Target, methylated-DNA–protein-cysteine methyltransferase from Gammaproteobacteria (possibly one domain of it): MWFDQFDTPIGLLTIAGEPQALRHVLFPSNRHDIGDRSGWKRDGAPLRAAREQLLAYFEGERRQFDLPLDPVGTPFQRRVWTVLAEIPFGATWSYGDVARRLGEPKAVRAVGAANGRNPLPILLPCHRVIGADGSLTGFGGGLPIKQFLLAHEGVGTPQASLAF
Starting binder, a helical minibinder of 84 residues: SKLDKKVYRILEAVLDHVKPLGEKLANAVKEIMEKVKAGASKKELEKKTKEVQEMLKEDDDPKYKENRKMADHLLKRILKILKQ

Folding the sequences together gives this model.
Amino acid sequence: MWFDQFDTPIGLLTIAGEPQALRHVLFPSNRHDIGDRSGWKRDGAPLRAAREQLLAYFEGERRQFDLPLDPVGTPFQRRVWTVLAEIPFGATWSYGDVARRLGEPKAVRAVGAANGRNPLPILLPCHRVIGADGSLTGFGGGLPIKQFLLAHEGVGTPQASLAF
Amino acid sequence: SKLDKKVYRILEAVLDHVKPLGEKLANAVKEIMEKVKAGASKKELEKKTKEVQEMLKEDDDPKYKENRKMADHLLKRILKILKQ
């Protein structure tokens, strides 16, 4: 598996996969360990399109990605991650919205767990899923990164005292 | 306006990132937020935003490097929006 690392506003981002099958986007600190990386070989050339598109996203020049993604997971996890790709830049859905979109309206907690284990955050926009009360839980990159990504996309954090 | 609300939402995130750096930076960001609510001109908002960027450059505490980096990027985002 090839990997590359590059500096972003949210710290050192790692991407990993093959030219036709991107498998990981990793924040500097992740809640879920992806296991052994010892077989990963650093080479940016096979991952150039992914690196360029992610950098353009952070510069505000790209809102959608055109990359071959291969997120590895259970059938249920992959269904959740496919639904995430439907959430537009600058929009948010609740965990209940995602569950209903799946046809699994009772699976809200399981959707949250799958959302937090998304192997391709940003590219599959798990940061765009929020609690019905506006809470920012269920994101594998932690609260500061989720807040940053939402603000970058023009979505503010809810505050009860913001009336003007 | 839609543009004012977008700038305000980004400033909320800037404030959260700079609060640990101290009251001087936090108050500078809050001042911009109040000027947005008051309908201040794009030119005035741009000037105030650049002033906060300069204040961020003056802070060198390694504990808050990531806070400054995220805040600076969001401030650049605001400047880009204001120039449209």

The target belongs to a family of proteins that repair alkylated DNA by moving the alkyl group onto one of their own cysteines. The site that concerns us is assembled from several stretches of its chain. One is the strand and loop from D7 to G11; another runs through F58, E59, G60 and R63. A helix contributes P144, Q147, F148, A151 and H152, followed by the loop from G154 to T157, with A160 and F164 beyond. So there are greasy side chains, exposed loop backbone, and a few charges, all within reach of one binder.

Everything here is computed, not measured: each complex is a predicted structure, and each verdict on binding comes from how that predicted interface scores. Each mutant is compared with the parent sequence, meaning the best design so far.

## Trial 1: E66Q

Q: Is E66Q likely to make the binder stickier toward the target? E66 sits on helix 4. The starting design has no reliably predicted placement on the target, so we cannot say what E66 touches.

A: Yes, likely stickier, by a plain margin in the prediction. Q66 now hydrogen-bonds to the backbone of target residues P9, I10 and G11, and its side chain rests against I10. A probable reason is that glutamine is polar without carrying glutamate's negative charge, which suits a stretch of exposed backbone. E66Q is carried forward.

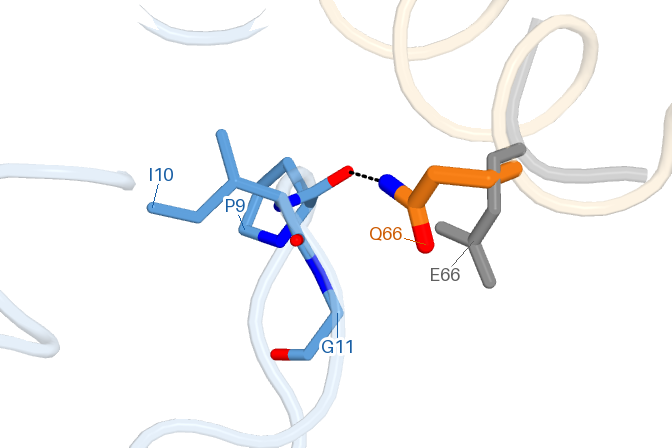
The E66Q substitution beside target residues P9, I10 and G11, with the old side chain in gray, the new one in orange and the target in blue. Dashes in these pictures mark polar contacts in a single prediction; a bond that most other predictions lack is treated as absent in the text.

## Trial 2: Q66M

Q: Does binding survive Q66M intact? In the parent sequence, Q66 on helix 4 hydrogen-bonds to the backbone of target P9, I10 and G11 and lies against I10.

A: No, it weakens in the prediction. The mutant loses its dependable modelled pose, so no new contacts can be read. Methionine could still offer I10 a greasy surface, but it cannot make glutamine's side-chain hydrogen bonds, and that is the likely cost. Q66 stays.

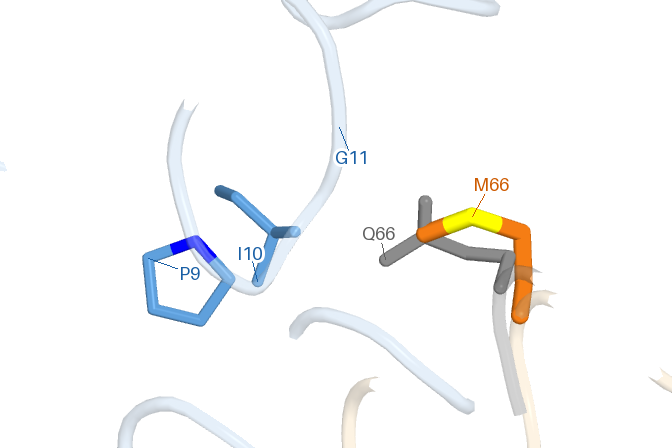
The Q66M substitution, with target residues P9, I10 and G11.

## Trial 3: R77L

Q: Thinking about R77L for the binder. Worth it? R77, on helix 4, hydrogen-bonds to the backbone of target H152 and packs against that residue too.

A: Not for binding; no change is expected. L77 still packs against H152, but the hydrogen bond is gone, and elsewhere the binder's R9 loses its contact with target A160. Perhaps leucine's greasy contact makes up for the missing polar one. The parent sequence is kept.

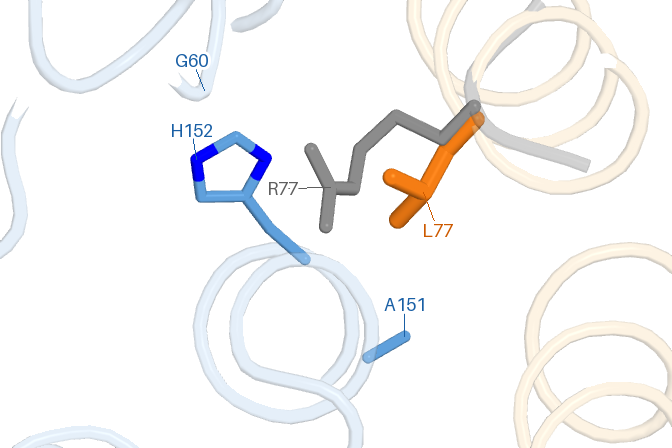
The R77L substitution, with target residues G60, A151 and H152.

## Trial 4: K5Q

Q: I would appreciate it if you could let me know whether the K5Q substitution tends to improve or spoil binding to the target. K5, on helix 1, hydrogen-bonds to the backbone of target L162 and packs on L162 and F164.

A: It seems to do neither, as far as the prediction goes. Q5 still packs on L162, but its hydrogen bond moves to the backbone of F164; R9 again loses A160. Both side chains are long and polar, which may be why one stands in for the other. The substitution is not carried forward.

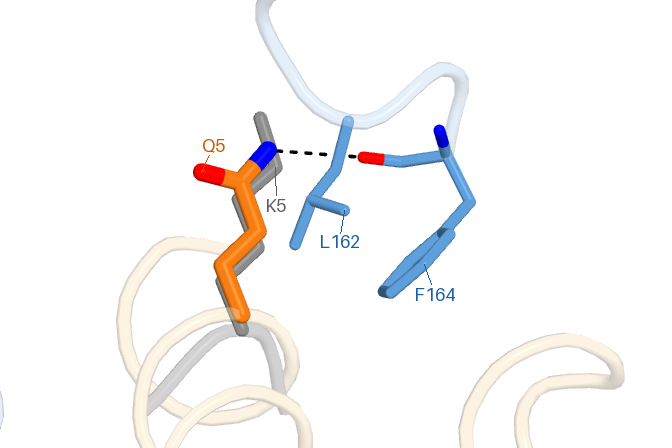
The K5Q substitution, with target residues L162 and F164.

## Trial 5: D59N

Q: When you have a moment, I would like to know how the D59N variant compares with the parent sequence in its affinity for the target. D59 lies in a loop and has no steady contact with the target.

A: It matches the parent closely in predicted affinity. N59 has no steady contact either. The substitution removes a negative charge, but apparently too far from the interface to matter. The parent sequence stands.

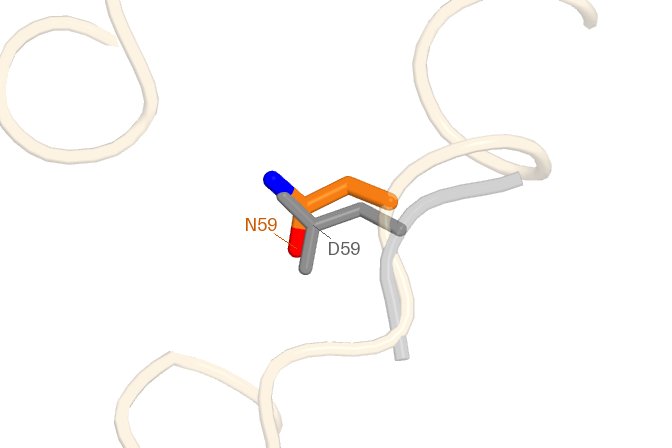
The D59N substitution, with no target residue close enough to be drawn.

## Trial 6: K5Q/H17F

Q: Is K5Q/H17F likely to make the binder stickier toward the target? Both positions are on helix 1. K5 hydrogen-bonds to the backbone of target L162 and packs on L162 and F164, while H17 packs on P144.

A: Yes, likely much stickier; the predicted gain is large. F17 packs on both P144 and F148, and Q5 packs on L162 and F164 while hydrogen-bonding to the backbone of F164. On helix 4, L74 gains a contact with H152. Since K5Q alone made no difference in an earlier background, H17F probably carries most of the gain, its larger greasy ring suiting P144 and F148, though it is not tested alone. Both substitutions are carried forward.

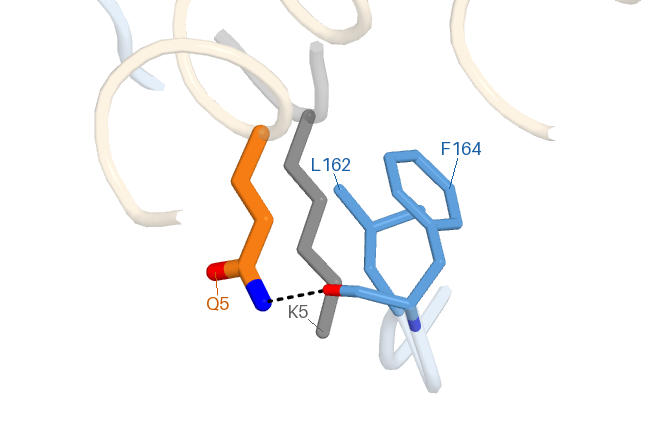
The K5Q substitution from this pair, with target residues L162 and F164.

## Trial 7: Y8W/K37R

Q: Does binding survive Y8W/K37R intact? Y8, on helix 1, packs on target L162 and F164. K37, on helix 2, packs on F164.

A: No, it weakens in the prediction. W8 keeps both of its predecessor's contacts, but R37 only grazes F164. Nearby, Q5 loses its packing on L162 and its hydrogen bond to F164, and R9 loses its hydrogen bond to the backbone of A160. The bulkier tryptophan may disturb its neighbors, but the pair cannot tell us which substitution does the harm. Neither is kept.

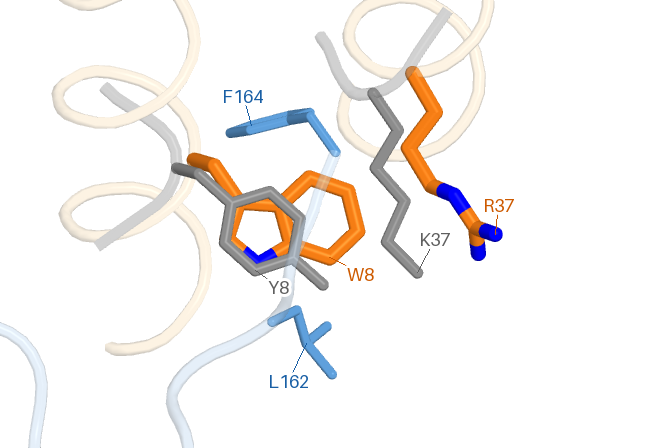
The Y8W/K37R substitutions, with target residues L162 and F164.

## Trial 8: E12Q

Q: Thinking about E12Q for the binder. Worth it? E12, on helix 1, makes only slight contact with target G156 and T157.

A: Not for binding; no change is expected. Q12 touches G156 and A160 just as lightly, and R9 loses its hydrogen bond to the backbone of A160. With so little contact at stake, the negative charge seems to be neither a help nor a burden. E12 stays.

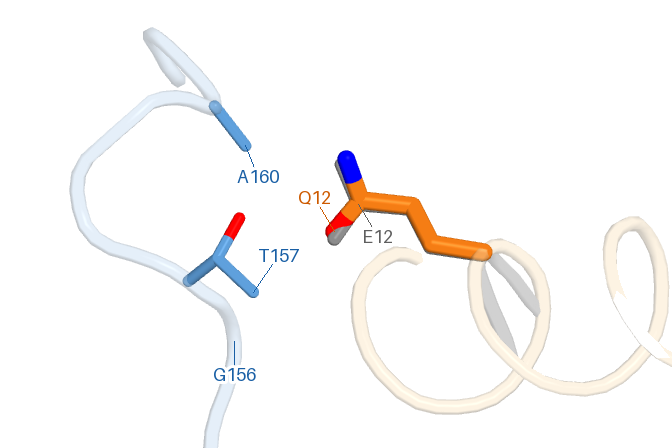
The E12Q substitution, with target residues G156, T157 and A160.

## Trial 9: L3Q

Q: I would appreciate it if you could let me know whether the L3Q substitution tends to improve or spoil binding to the target. L3 is near the start of helix 1, with no steady target contact.

A: It seems to do neither in the prediction. Q3 makes no steady contact either, so trading a greasy side chain for a polar one changes nothing the interface can feel. The parent sequence is unchanged.

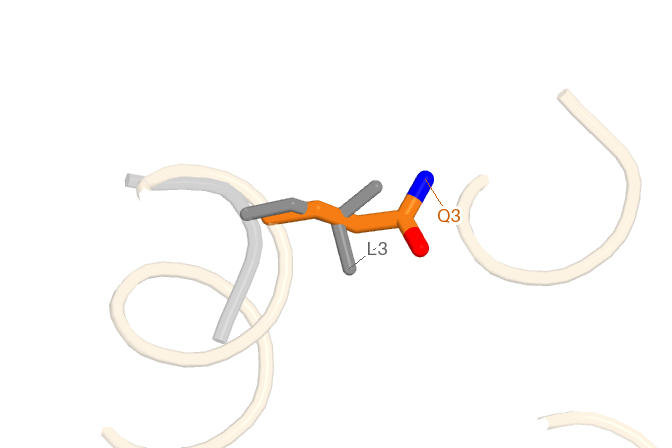
The L3Q substitution, with no target residue close enough to be drawn.

## Trial 10: R9I/M70W

Q: When you have a moment, I would like to know how the R9I/M70W variant compares with the parent sequence in its affinity for the target. R9, on helix 1, packs on target G156 and L162 and hydrogen-bonds to the backbone of A160. M70, on helix 4, packs on F148.

A: It falls far short of the parent in predicted affinity. I9 packs on G154, V155 and G156, and W70 reaches I10, P144 and F148, so both gain greasy contacts. Against that, Q5 loses L162 and its hydrogen bond to F164, and K6 loses G154. Isoleucine cannot replace arginine's hydrogen bond, and tryptophan may be too bulky, but the pair leaves the blame undivided. Neither is kept.

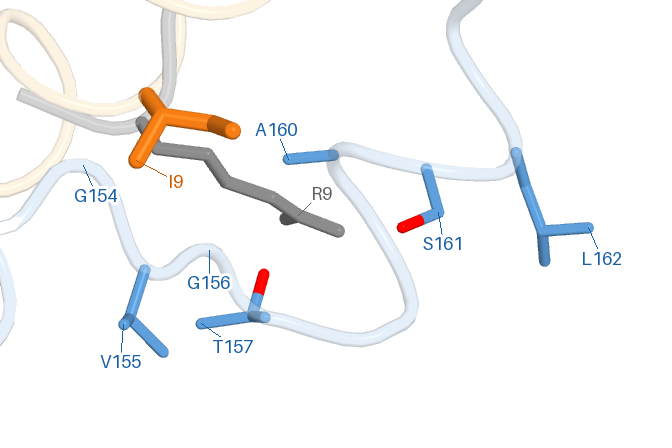
The R9I substitution from this pair, with target residues G154, V155, G156, T157, A160, S161 and L162.

## Trial 11: A13D

Q: Is A13D likely to make the binder stickier toward the target? A13, on helix 1, lightly touches target Q147 and A151.

A: No, likely much less sticky; the predicted loss is large. Yet D13 hydrogen-bonds to Q147 and T157 and packs on Q147 and A151, and Q66, M70 and H73 on helix 4 each show a contact with the target that the parent lacks. K6 and R9 do lose packing on G154 and G156. The contacts alone do not explain so large a drop; one possibility is the cost of placing a charge where a small, neutral side chain sat. A13 stays.

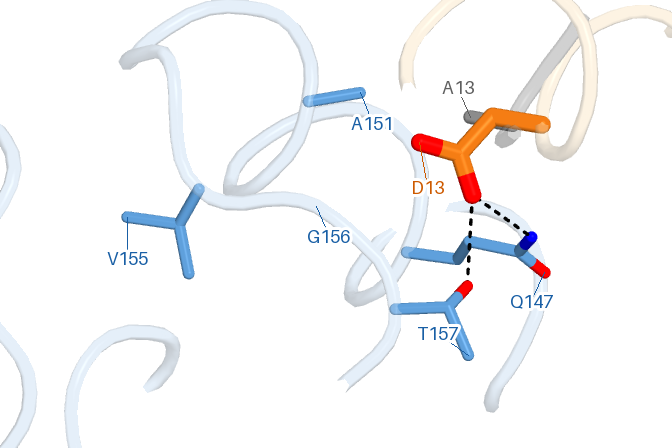
The A13D substitution, with target residues Q147, A151, V155, G156 and T157.

## Trial 12: R9N

Q: Does binding survive R9N intact? R9, on helix 1, packs on target G156 and L162 and hydrogen-bonds to the backbone of A160.

A: Yes, and it improves, by a plain margin in the prediction. N9 hydrogen-bonds to the backbone of G154 and packs on V155 and G156. The gain comes even though Q5 loses its hydrogen bond to F164 and V36 its packing there. Asparagine is shorter than arginine and uncharged, yet still polar, which probably suits this loop. R9N is carried forward.

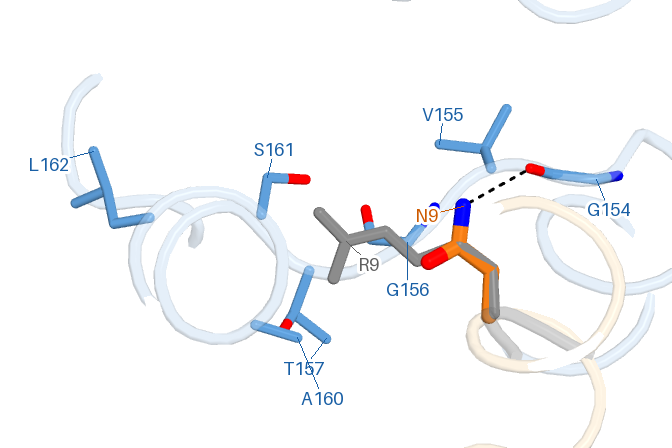
The R9N substitution, with target residues G154, V155, G156, T157, A160, S161 and L162.

## Trial 13: A26G/K37L

Q: Thinking about A26G/K37L for the binder. Worth it? Both residues are on helix 2, and in the current parent sequence neither has a steady target contact.

A: Not for binding; no change is expected. G26 still touches nothing steadily, while L37 now packs on target F164. That greasy contact brings no visible benefit, though with two substitutions together, a small gain could be hiding a small loss. Neither is kept.

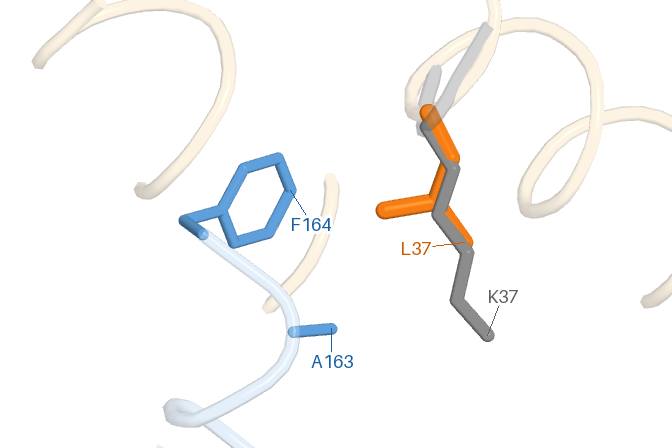
The K37L substitution from this pair, with target residues A163 and F164.

## Trial 14: E12S

Q: I would appreciate it if you could let me know whether the E12S substitution tends to improve or spoil binding to the target. E12, on helix 1, lightly touches target G156, T157 and A160.

A: It seems to do neither, according to the prediction. S12 keeps only a faint contact with A160. Serine is much smaller than glutamate, so losing the other touches is no surprise, and they were apparently too slight to count. E12 stays.

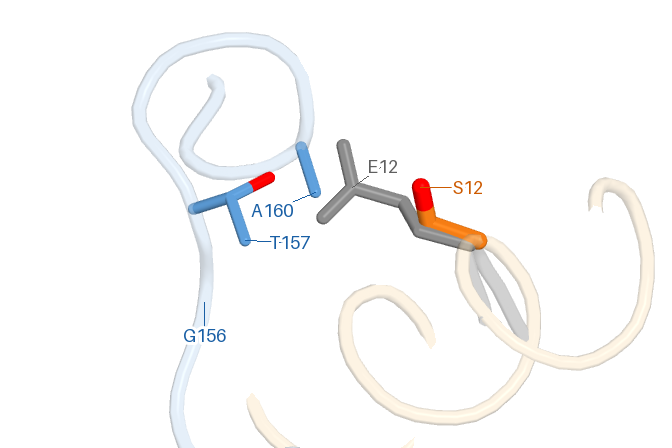
The E12S substitution, with target residues G156, T157 and A160.

## Trial 15: D4N

Q: When you have a moment, I would like to know how the D4N variant compares with the parent sequence in its affinity for the target. D4 is on helix 1, without a steady target contact.

A: It matches the parent closely in predicted affinity. N4 makes no steady contact either, and removing the negative charge here appears to have no effect. D4 stays.

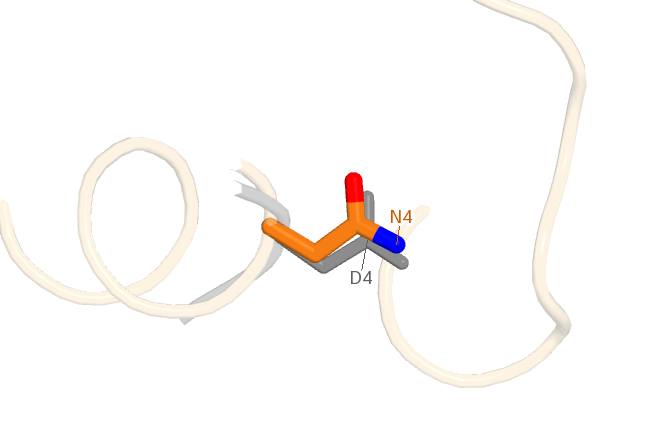
The D4N substitution, with no target residue close enough to be drawn.

## Trial 16: D4N/K65A

Q: Is D4N/K65A likely to make the binder stickier toward the target? D4 is on helix 1 and K65 on helix 4, and neither has a steady target contact.

A: No, likely unchanged in the prediction. N4 and A65 make no steady contacts either. One substitution removes a negative charge and the other a positive one, both seemingly away from where binding is decided. The parent sequence stands.

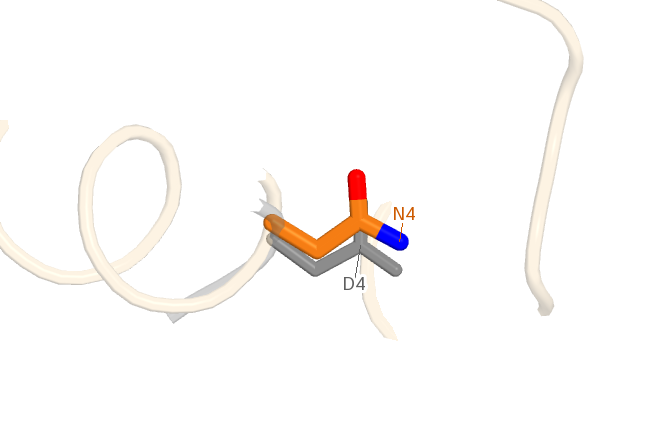
The D4N substitution from this pair, with no target residue close enough to be drawn.

## Trial 17: F17M

Q: Does binding survive F17M intact? F17, on helix 1, packs on target P144, Q147 and F148.

A: No, it weakens in the prediction. M17 packs on F148 alone, losing P144 and Q147. Methionine is greasy too, but it lacks the broad aromatic ring that probably lets phenylalanine cover all three. F17 stays.

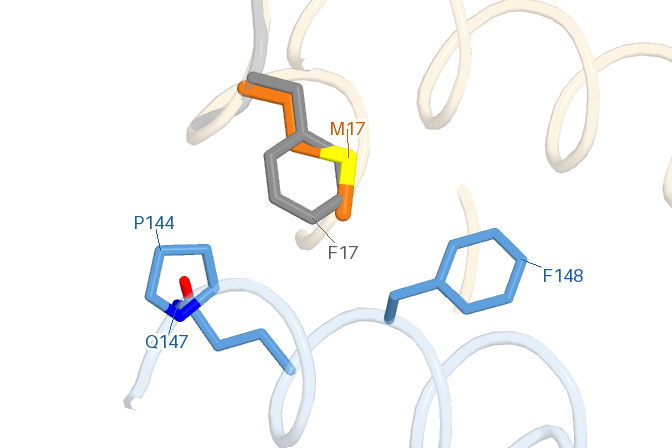
The F17M substitution, with target residues P144, Q147 and F148.

## The best design

The best design carries K5Q, R9N, H17F and E66Q, and is predicted to bind far better than the starting sequence: SKLDQKVYNILEAVLDFVKPLGEKLANAVKEIMEKVKAGASKKELEKKTKEVQEMLKEDDDPKYKQNRKMADHLLKRILKILKQ

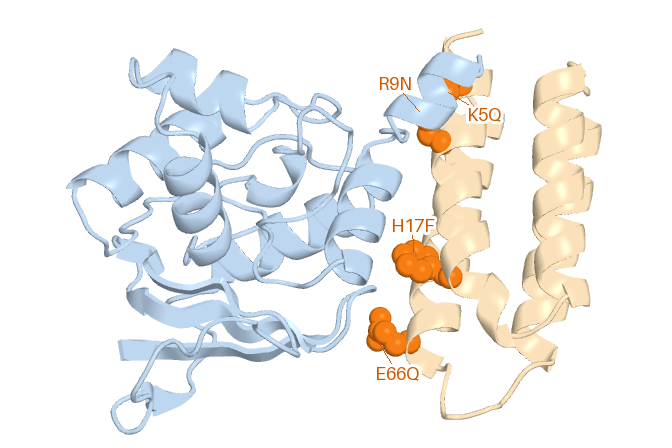
The whole predicted complex, with the target in pale blue, the binder in pale orange and the side chains that differ from the start as orange spheres.

## What this target wants from a binder

The predictions favor a binder that presses helices 1 and 4 against the site. Position 17 wants a broad aromatic side chain against P144, Q147 and F148: phenylalanine is preferred to methionine, and probably to histidine, though that change came paired with K5Q. Position 66 wants a neutral side chain that can hydrogen-bond to the backbone around P9, since both glutamate and methionine fare worse than glutamine. Position 9 favors short, polar asparagine over arginine beside the loop from G154 to G156; isoleucine there was tried only alongside M70W, so its own effect is unknown.

Around these, helix 4 supplies further modelled contacts. K69 forms a salt bridge with D7, M70 and L74 pack on F148, H73 and K80 hydrogen-bond to the backbone of F58 and E59, and R77 does the same at H152. These look worth keeping, but most are untested, and R77L cost nothing.

What should be avoided? Above all, a negative charge at position 13, where small alanine is strongly favored. Be wary too of the pairs Y8W/K37R and R9I/M70W, whose individual effects remain unseparated. Positions 3, 4, 12 and 59 tolerate the changes tried, so they offer little leverage on binding. And an added contact is not in itself a gain: A13D gained several and was still predicted to bind far worse.